Designing a minibinder for the SF3 helicase domain of Theiler's virus

How can one small protein cover a spread of nonpolar side chains while also satisfying the polar backbone at the edge of a β-sheet? That is the problem posed by this site on the SF3 helicase domain of the genome polyprotein of Theiler's murine encephalomyelitis virus.

Target sequence: IPLASLCEKFKNRHDHSVTRPEPVVVVLRGAAGQGKSVTSQIIAQSVSKMAFGRQSVYSMPPDSEYFDGYENQFSVIMDDLGQNPDGEDFTVFCQMVSSTNFLPNMAHLERKGTPFTSSFIVATTNLPKFRPVTVAHYPAVDRRITFDFTVTAGPHCTTSNGMLDI

Starting binder, 65 residues: MYYKEIFRKFYKKNEILREFQKKGFLFYSQKTGETLDFFELAELILSKGFKKFSKSGSFNEKYVN

The predicted pose of the binder on its target:
């Protein structure tokens, strides 16, 4: 490992209390088949390409407590937000969408201490409104959402059997 | 700053975005009650997002061409 890379890792560990810009958050709501997933991919890719100079997207693994494969990508896709019955997804969401440094849970030892540095988050949900299991977090989730949209497929987006045609 | 102009140039060069616009998805804003098409949605997100990214130091002009 080059010396400069090691110094940057030590600096990041010492600087974990330093503030960071709060990420921009887009929430896409809608029923299955309405285009949330394809829209989230296109937006996350386009934002990173325009703002970061290349496609840089991390899709959070389903049902995982670990940020496996996270490499400080510019955009993050968080599918099915609010659909975890214990509310842990809301807790992680609030940790990501903060000015306070956040160290994601990492499965591999050499990755522990990796700071969360992403600037853009797209979350999808089938919920029309968020009702976190903890009352103290209800306004905390909503205030973190920069853009909140419900997606509807138009008549030209489906096959004759009603399946989404992308 | 001309973030809407930057997005419109990017959109003209990006076939994936233009083809997706033709699909006709609609986006109802929970905050304003307006309904947007994909171009309007993307322009809003990217123009406002660029302003915030630029202020935060996340913007990398080296890769925006």
């Amino acid at each position: 490992i080059p010396l400069a890379s090691l110094c940057e890792k030590f600096k990041n560990r010492h600087d974990h209390s330093v503030t960071r810009p709060e990420p921009v958050v887009v929430v896409l709501r809608g029923a299955a088949g309405q285009g949330k997933s394809v829209t989230s991919q296109i937006i996350a890719q386009s934002v990173s390409k325009m703002a970061f100079g290349r496609q840089s997207v991390y899709s959070m693994p389903p049902d995982s407590e670990y940020f496996d494969g996270y490499e400080n990508q510019f955009s993050v896709i968080m599918d099915d937000l609010g659909q975890n019955p214990d509310g842990e997804d809301f807790t992680v969401f609030c940790q990501m969408v903060s000015s306070t440094n956040f160290l994601p849970n990492m499965a591999h030892l050499e990755r522990k201490g990796t700071p969360f540095t992403s600037s853009f988050i797209v979350a999808t949900t089938n919920l029309p409104k968020f009702r976190p299991v903890t009352v103290a977090h209800y306004p905390a989730v909503d205030r973190r959402i920069t853009f909140d949209f419900t997606v509807t497929a138009g008549p030209h987006c489906t096959t004759s059997n009603g399946m989404l045609d992308i | 700053m001309y973030y809407k102009e930057i997005f419109r140039k990017f959109y003209k060069k990006n076939e994936i975005l233009r083809e997706f616009q033709k699909k006709g998805f609609l986006f109802y804003s929970q905050k304003t009650g307006e309904t947007l098409d994909f171009f309007e949605l993307a322009e809003l997100i990217l123009s406002k997002g660029f302003k915030k990214f630029s202020k935060s130091g996340s913007f990398n002009e080296k890769y925006v061409n």

All structures and binding outcomes here come from a model, and none has been measured.

In the starting design, binder residues Leu26, Tyr28 and Gln30 pair their backbones with target Thr152, Thr150 and Asp148. The binder's first two helices lie against the target helix that runs through Val38 and Met50, while its third reaches both that helix and the face of the sheet. Each mutant is made from the best design so far and compared with it, and swaps always refer to binder positions.

1. K23T is predicted to impair binding. Lys23, in the binder's second helix, hydrogen-bonds to the backbone of target Asp165 and rests against Ile166. Threonine meets target Cys157 and Leu164 instead, so its shorter reach may be the cost. The binder keeps lysine.

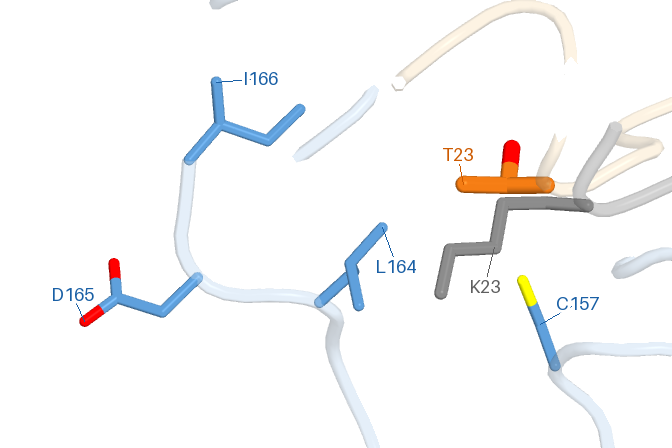
K23T, with the old side chain in gray, the new one in orange, and target Cys157, Leu164, Asp165 and Ile166 in blue. Each close-up shows one of several predicted models, with close polar atoms joined by dashes; only those that persist from model to model count as bonds in the text.

2. With L46F, predicted affinity rises. Leu46, in the binder's third helix, touches target Val47 and Met50, and the new ring lies against that same methionine. Aromatic rings pair well with methionine's polarizable sulfur, which may explain a gain that comes without new partners. L46F is carried forward.

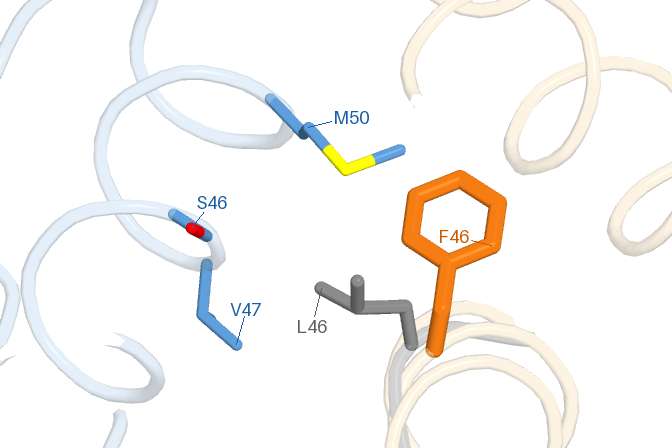
L46F beside target Ser46, Val47 and Met50.

3. K48V+S58L+Y63N leaves predicted affinity about the same. Valine keeps the lysine's contact with target Phe147. In the binder's final loop, Leu58 trades a hydrogen bond to target Ser119 for packing against Arg20 and Pro21, while binder Asn63 loses the tyrosine's contact with target Gly53. These effects may be small or may cancel, and the mutant is set aside.

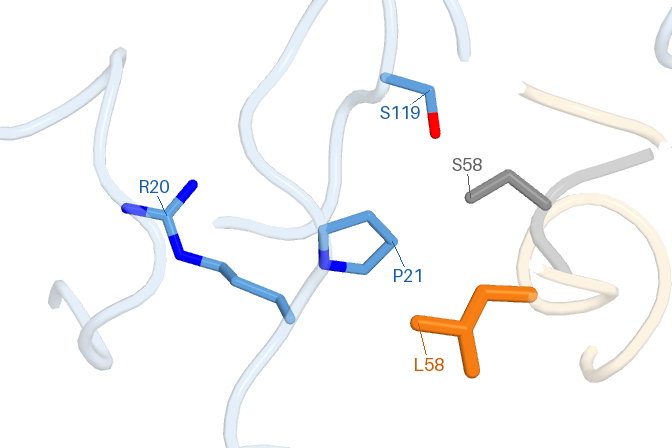
S58L with target Arg20, Pro21 and Ser119.

4. Y28R+F50M+Y63N is slightly more likely to bind, by the model. Binder Arg28 keeps the backbone bond to target Thr150, which needs no particular side chain. Binder Met50 touches target Ala51, where phenylalanine also reached the target's own Met50, and binder Asn63 here stays against target Gly53. Elsewhere, binder Gln30 gains a hydrogen bond to the backbone of target Pro128. No single swap can take the credit, and all three are kept.

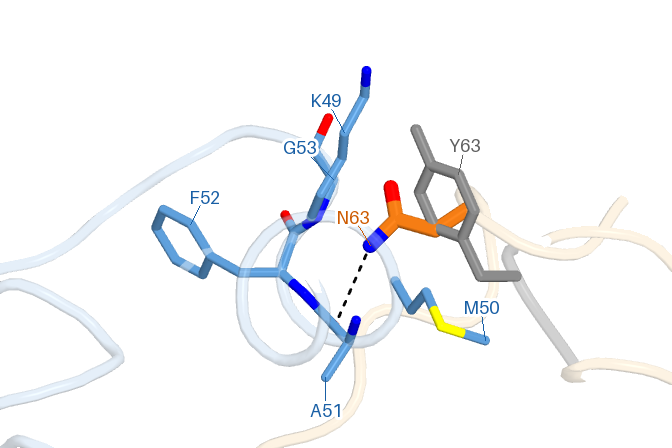
Y63N beside the target stretch from Lys49 to Gly53.

5. S58L alone makes no real difference to predicted binding. The loop residue again gives up its hydrogen bond to target Ser119 and leans on Pro21. A polar contact seems to be exchanged for a nonpolar one of similar worth, and the swap is not adopted here.

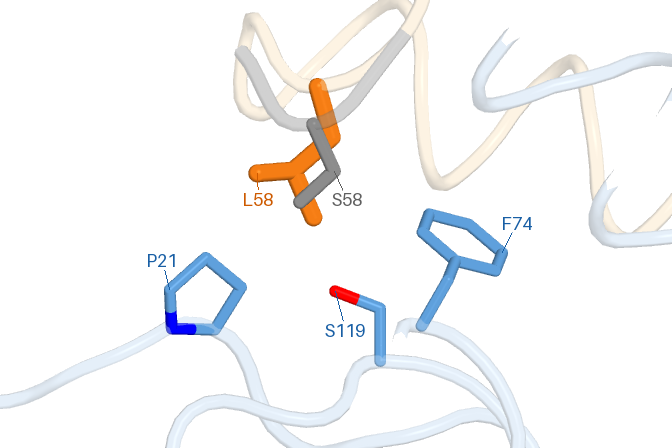
S58L with target Pro21, Phe74 and Ser119.

6. After I16D, predicted affinity holds steady. Ile16, in the binder's second helix, only grazes target Ile42, and aspartate just brushes Ile42 and Lys49. The position probably sits at the rim, where a charge can stay in water. The best design so far is unchanged.

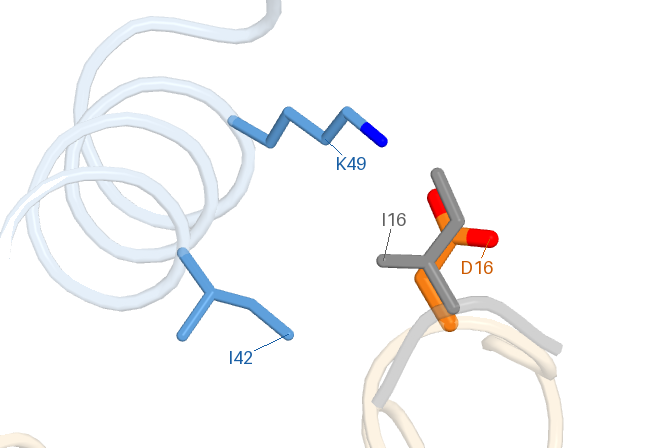
I16D near target Ile42 and Lys49.

7. F20M+F25H+R28Y+Q30K is far less likely to bind, by the model. Binder Phe20 covers target Val38, Thr39 and Ile42, whereas methionine meets only Gly35. Histidine loses much of the packing of binder Phe25, including that against target Val38 and Val151. Tyrosine preserves the backbone pairing at 28, but lysine at 30 loses glutamine's hydrogen bonds to target Pro128, Asp148 and Thr150. Packing and strand pairing suffer together, so the blame cannot be assigned to one swap.

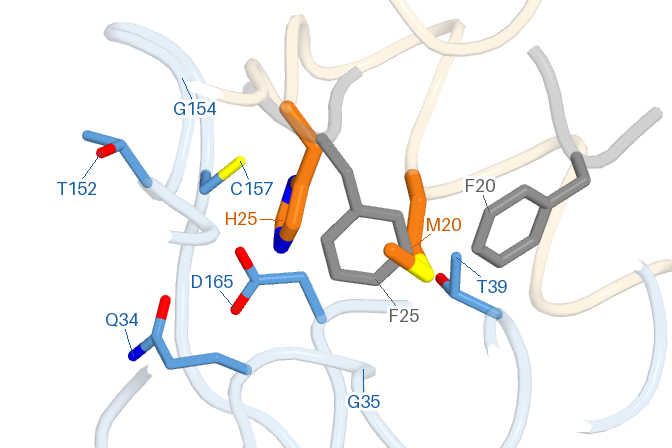
F25H and F20M with target residues including Gly35, Thr39, Cys157 and Asp165.

8. I16D+L41R+G49A+S58L is predicted to improve binding. In the binder's third helix, Ala49 sets a methyl group against target Val24, which glycine hardly reaches, and binder Arg41 keeps leucine's contact with target Phe149. Binder Asp16 and Leu58 make only glancing contacts. Since each of those was neutral alone, the gain plausibly comes from position 41, position 49 or the combination; alanine also favors a helix more than glycine does. All four swaps are carried forward.

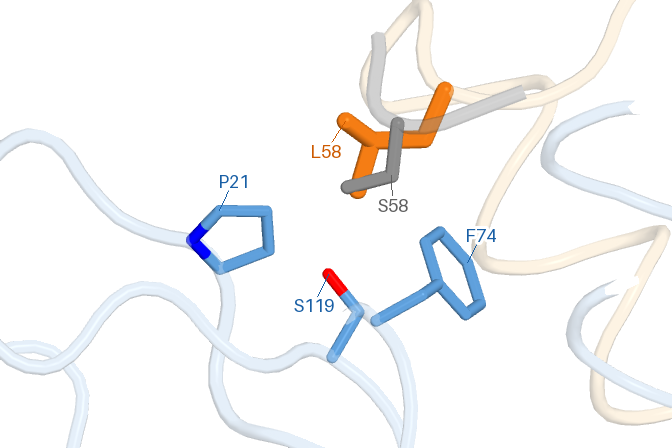
S58L near target Pro21, Phe74 and Ser119.

9. With D16T+F20M+Q30E, predicted affinity falls. Threonine settles against target Ile42, and methionine keeps the partners of binder Phe20. Glutamate holds the backbone pairing with target Asp148 but hydrogen-bonds to Thr150 in place of Pro128. Binder Leu17 also leaves target Ser46, and binder Phe25 leaves target Cys157. With gains offsetting losses, the contacts give no clear cause.

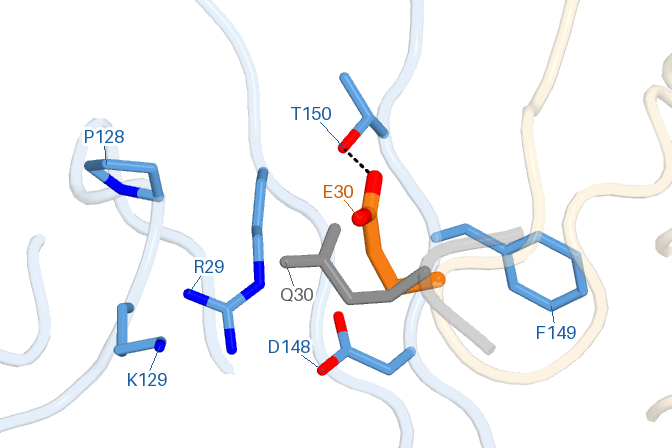
Q30E with target residues including Pro128, Asp148 and Thr150.

10. K22V is predicted to impair binding severely. Binder Lys22 has no lasting contact with the target, yet the model cannot place the mutant with confidence, so contacts do not explain this result. One possibility is that β-branched valine, a poor helix former, disturbs the second helix just before the turn into the binder's strand.

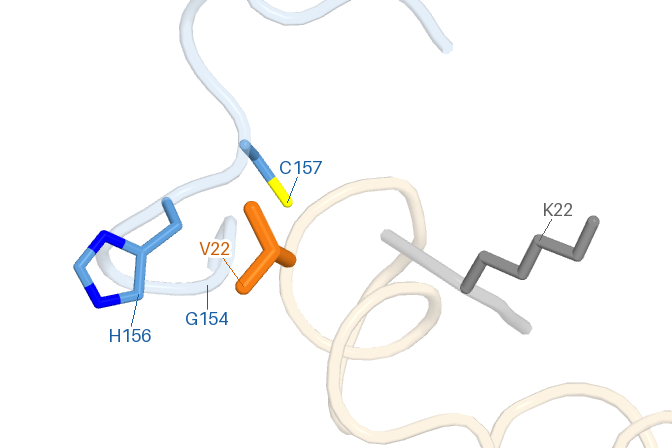
K22V, with the old binder overlaid on the new pose, near target Gly154, His156 and Cys157.

11. For F27Y+I45V+K52L+L58Y, predicted affinity falls steeply. Binder Tyr27 keeps the ring's packing and adds a hydrogen bond to target Thr39, while the shorter Val45 no longer reaches target Val26. Leucine at 52 exchanges a hydrogen bond to the backbone of target Glu22 for contact with Val24, and tyrosine at 58 engages target Thr19, Arg20 and Pro21. A gap over the sheet, a partly buried hydroxyl or the lost bond could each outweigh the new contacts.

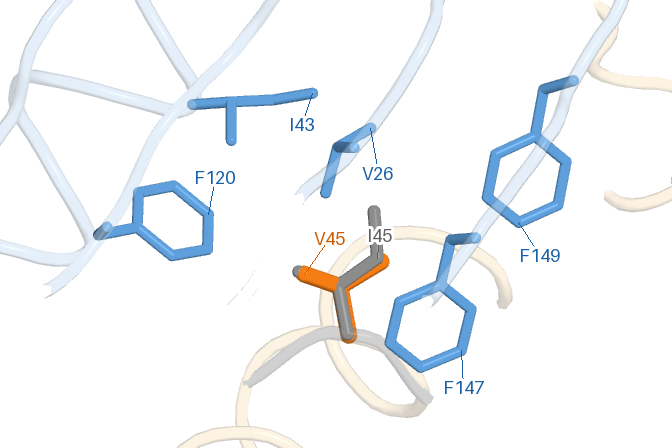
I45V among target Val26, Ile43, Phe120, Phe147 and Phe149.

12. N63Q is about as likely to bind as the best design so far, by the model. Either amide, in the binder's final loop, merely skims the target around Ala51. A salt bridge appears between binder Asp16 and target Lys49 without evident benefit, as is common for exposed ion pairs. Asparagine stays.

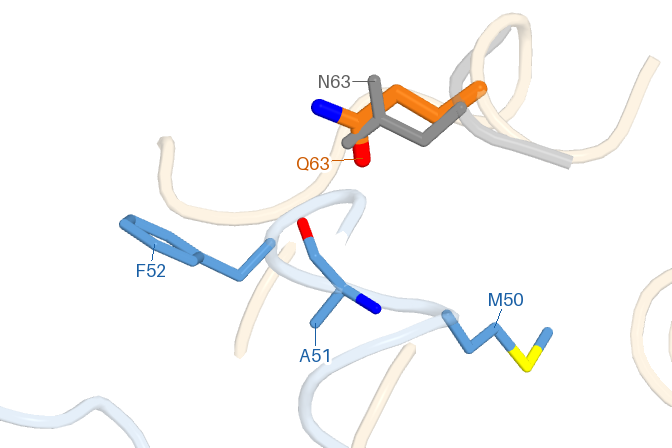
N63Q beside target Met50, Ala51 and Phe52.

13. F10I+F38V+F53V makes binding much less likely, by the model. Before the swaps, binder Phe10 covers target Lys49 and Met50, binder Phe38 covers target Ile42 and Ile43, and binder Phe53 nestles among target Val24, Val47, Ala51, Phe74, Ser119 and Phe120. The mutant has no reliable placement. Smaller, β-branched side chains probably leave these surfaces uncovered and may also weaken the binder's helices, though no ring is tested alone.

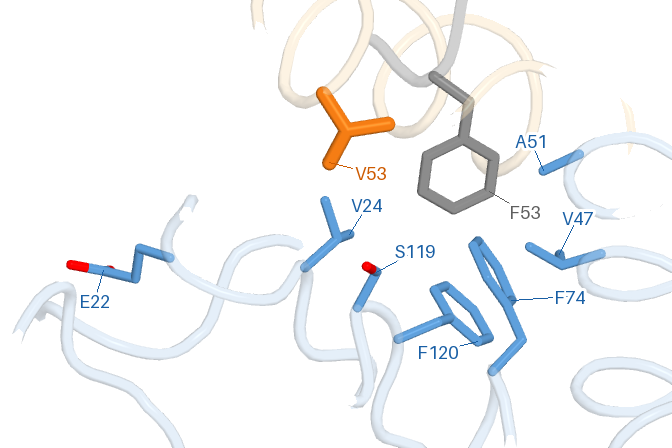
F53V with target residues including Val24, Val47, Phe74 and Phe120.

14. I6L+F25H+Q30E+K48V has little effect on predicted affinity. Leucine loosens the contact with target Met50, and valine keeps target Phe147 but not Thr146. Binder His25 covers less than phenylalanine, but here it retains target Val151 and hydrogen-bonds to the backbone of Gly154, which may compensate. Glutamate preserves the pairing with target Asp148. None of these swaps is kept.

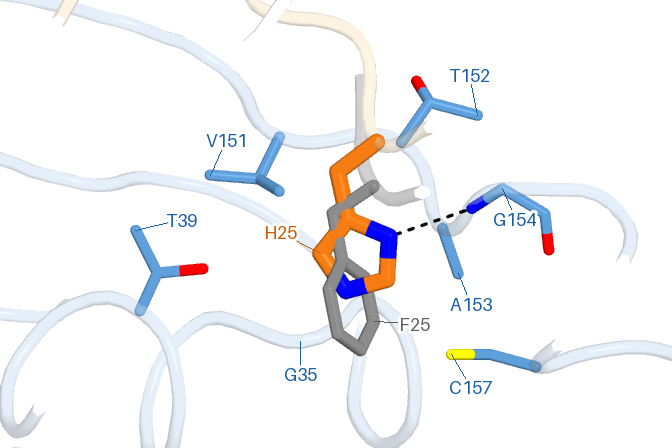
F25H with target residues including Val151, Ala153, Gly154 and Cys157.

15. With F20M+K23Q+Q30E, predicted binding is essentially unchanged. Methionine covers the same target residues as binder Phe20, and glutamate again exchanges target Pro128 for Thr150. Binder Gln23 hydrogen-bonds to target Thr158, where lysine only brushes Cys157. Mutant 9 shares F20M and Q30E, so either D16T was costly there or K23Q may offset a cost here. The best design so far stands.

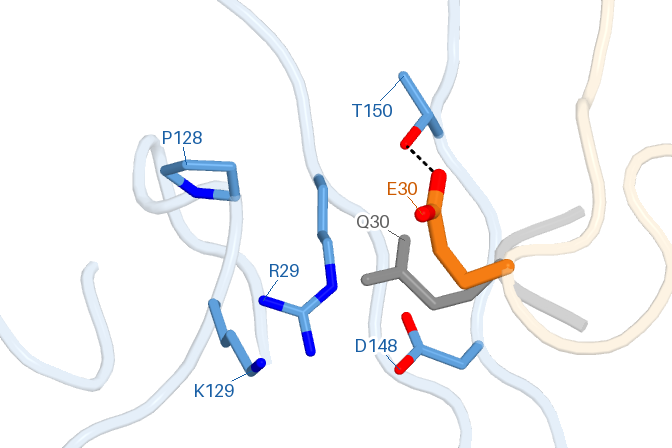
Q30E with target Arg29, Pro128, Lys129, Asp148 and Thr150.

16. N14I+F25I+F27M+Q30W is predicted to impair binding greatly. Binder Asn14 is a peripheral loop residue, but the strand's Phe25 and Phe27 pack around target Val151, and binder Gln30 bonds to target Pro128 and Asp148. The model finds no trustworthy arrangement for the mutant, so its contacts cannot be read. Replacing both rings and the glutamine together plausibly unseats the strand.

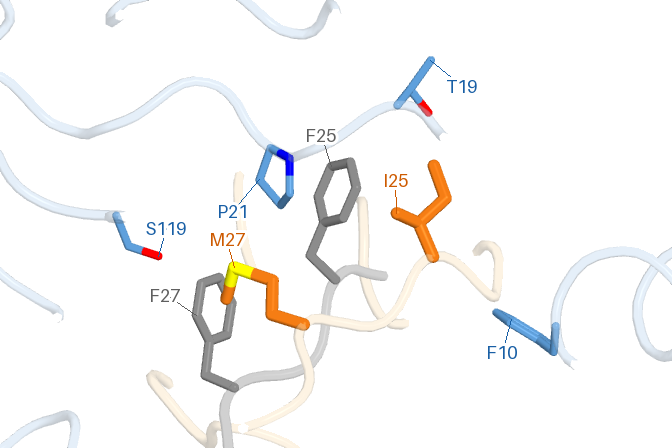
F25I and F27M, with the old binder overlaid on the new pose, and target Phe10, Thr19, Pro21 and Ser119.

17. I6L alone leaves predicted affinity about level. Ile6, in the binder's first helix, rests on target Met50, which leucine scarcely reaches. As in mutant 14, loosening this contact appears to cost little. Isoleucine is retained.

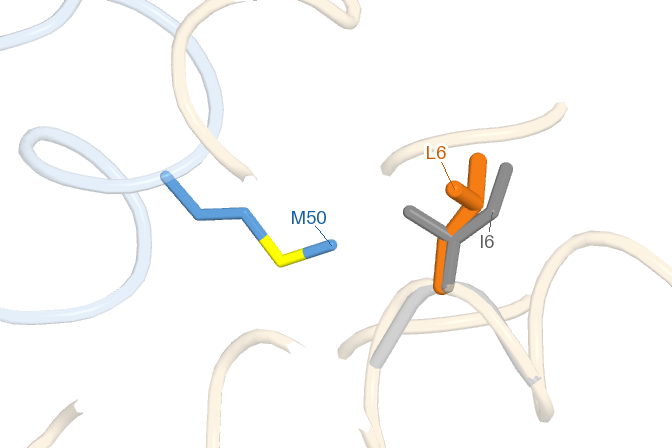
I6L beside target Met50.

The best design overall is mutant 8, which carries I16D+Y28R+L41R+L46F+G49A+F50M+S58L+Y63N relative to the start. By the model, it is far more likely to bind than the starting design, and its interface is predicted with confidence.

Final sequence: MYYKEIFRKFYKKNEDLREFQKKGFLFRSQKTGETLDFFERAELIFSKAMKKFSKSGLFNEKNVN

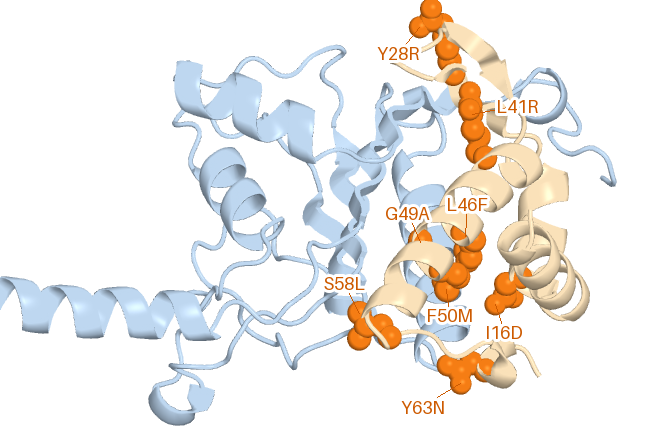
The final complex, with the target in pale blue, the binder in pale orange and the side chains that differ from the start as orange spheres.

For this target, the predictions favor a binder strand whose backbone, at positions 24, 26, 28 and 30, pairs with target Gly154, Thr152, Thr150 and Asp148. Beside it, binder Phe20, Phe25 and Phe27 cover the surface between the target's helix and sheet. Methionine at 20, histidine at 25 and glutamate at 30 are tolerated in some combinations, but none is part of a predicted improvement.

Along the binder's third helix, the predictions favor nonpolar side chains: Phe38 against target Ile42 and Ile43, Ile45 over the sheet, Ala49 against target Val24, and Phe53 in the pocket by target Phe74 and Phe120. Binder Phe10 and Phe46 cover target Met50, and the ring at 46 is the only gain isolated by a single swap. Peripheral binder positions 6, 16, 58 and 63 accept some variety.

The predictions argue against shrinking several large nonpolar side chains at once, or altering the strand's rings together with Gln30. They also disfavor valine at 22 and threonine at 23, both β-branched residues near the end of the binder's second helix, where even a position with no steady target contact can matter.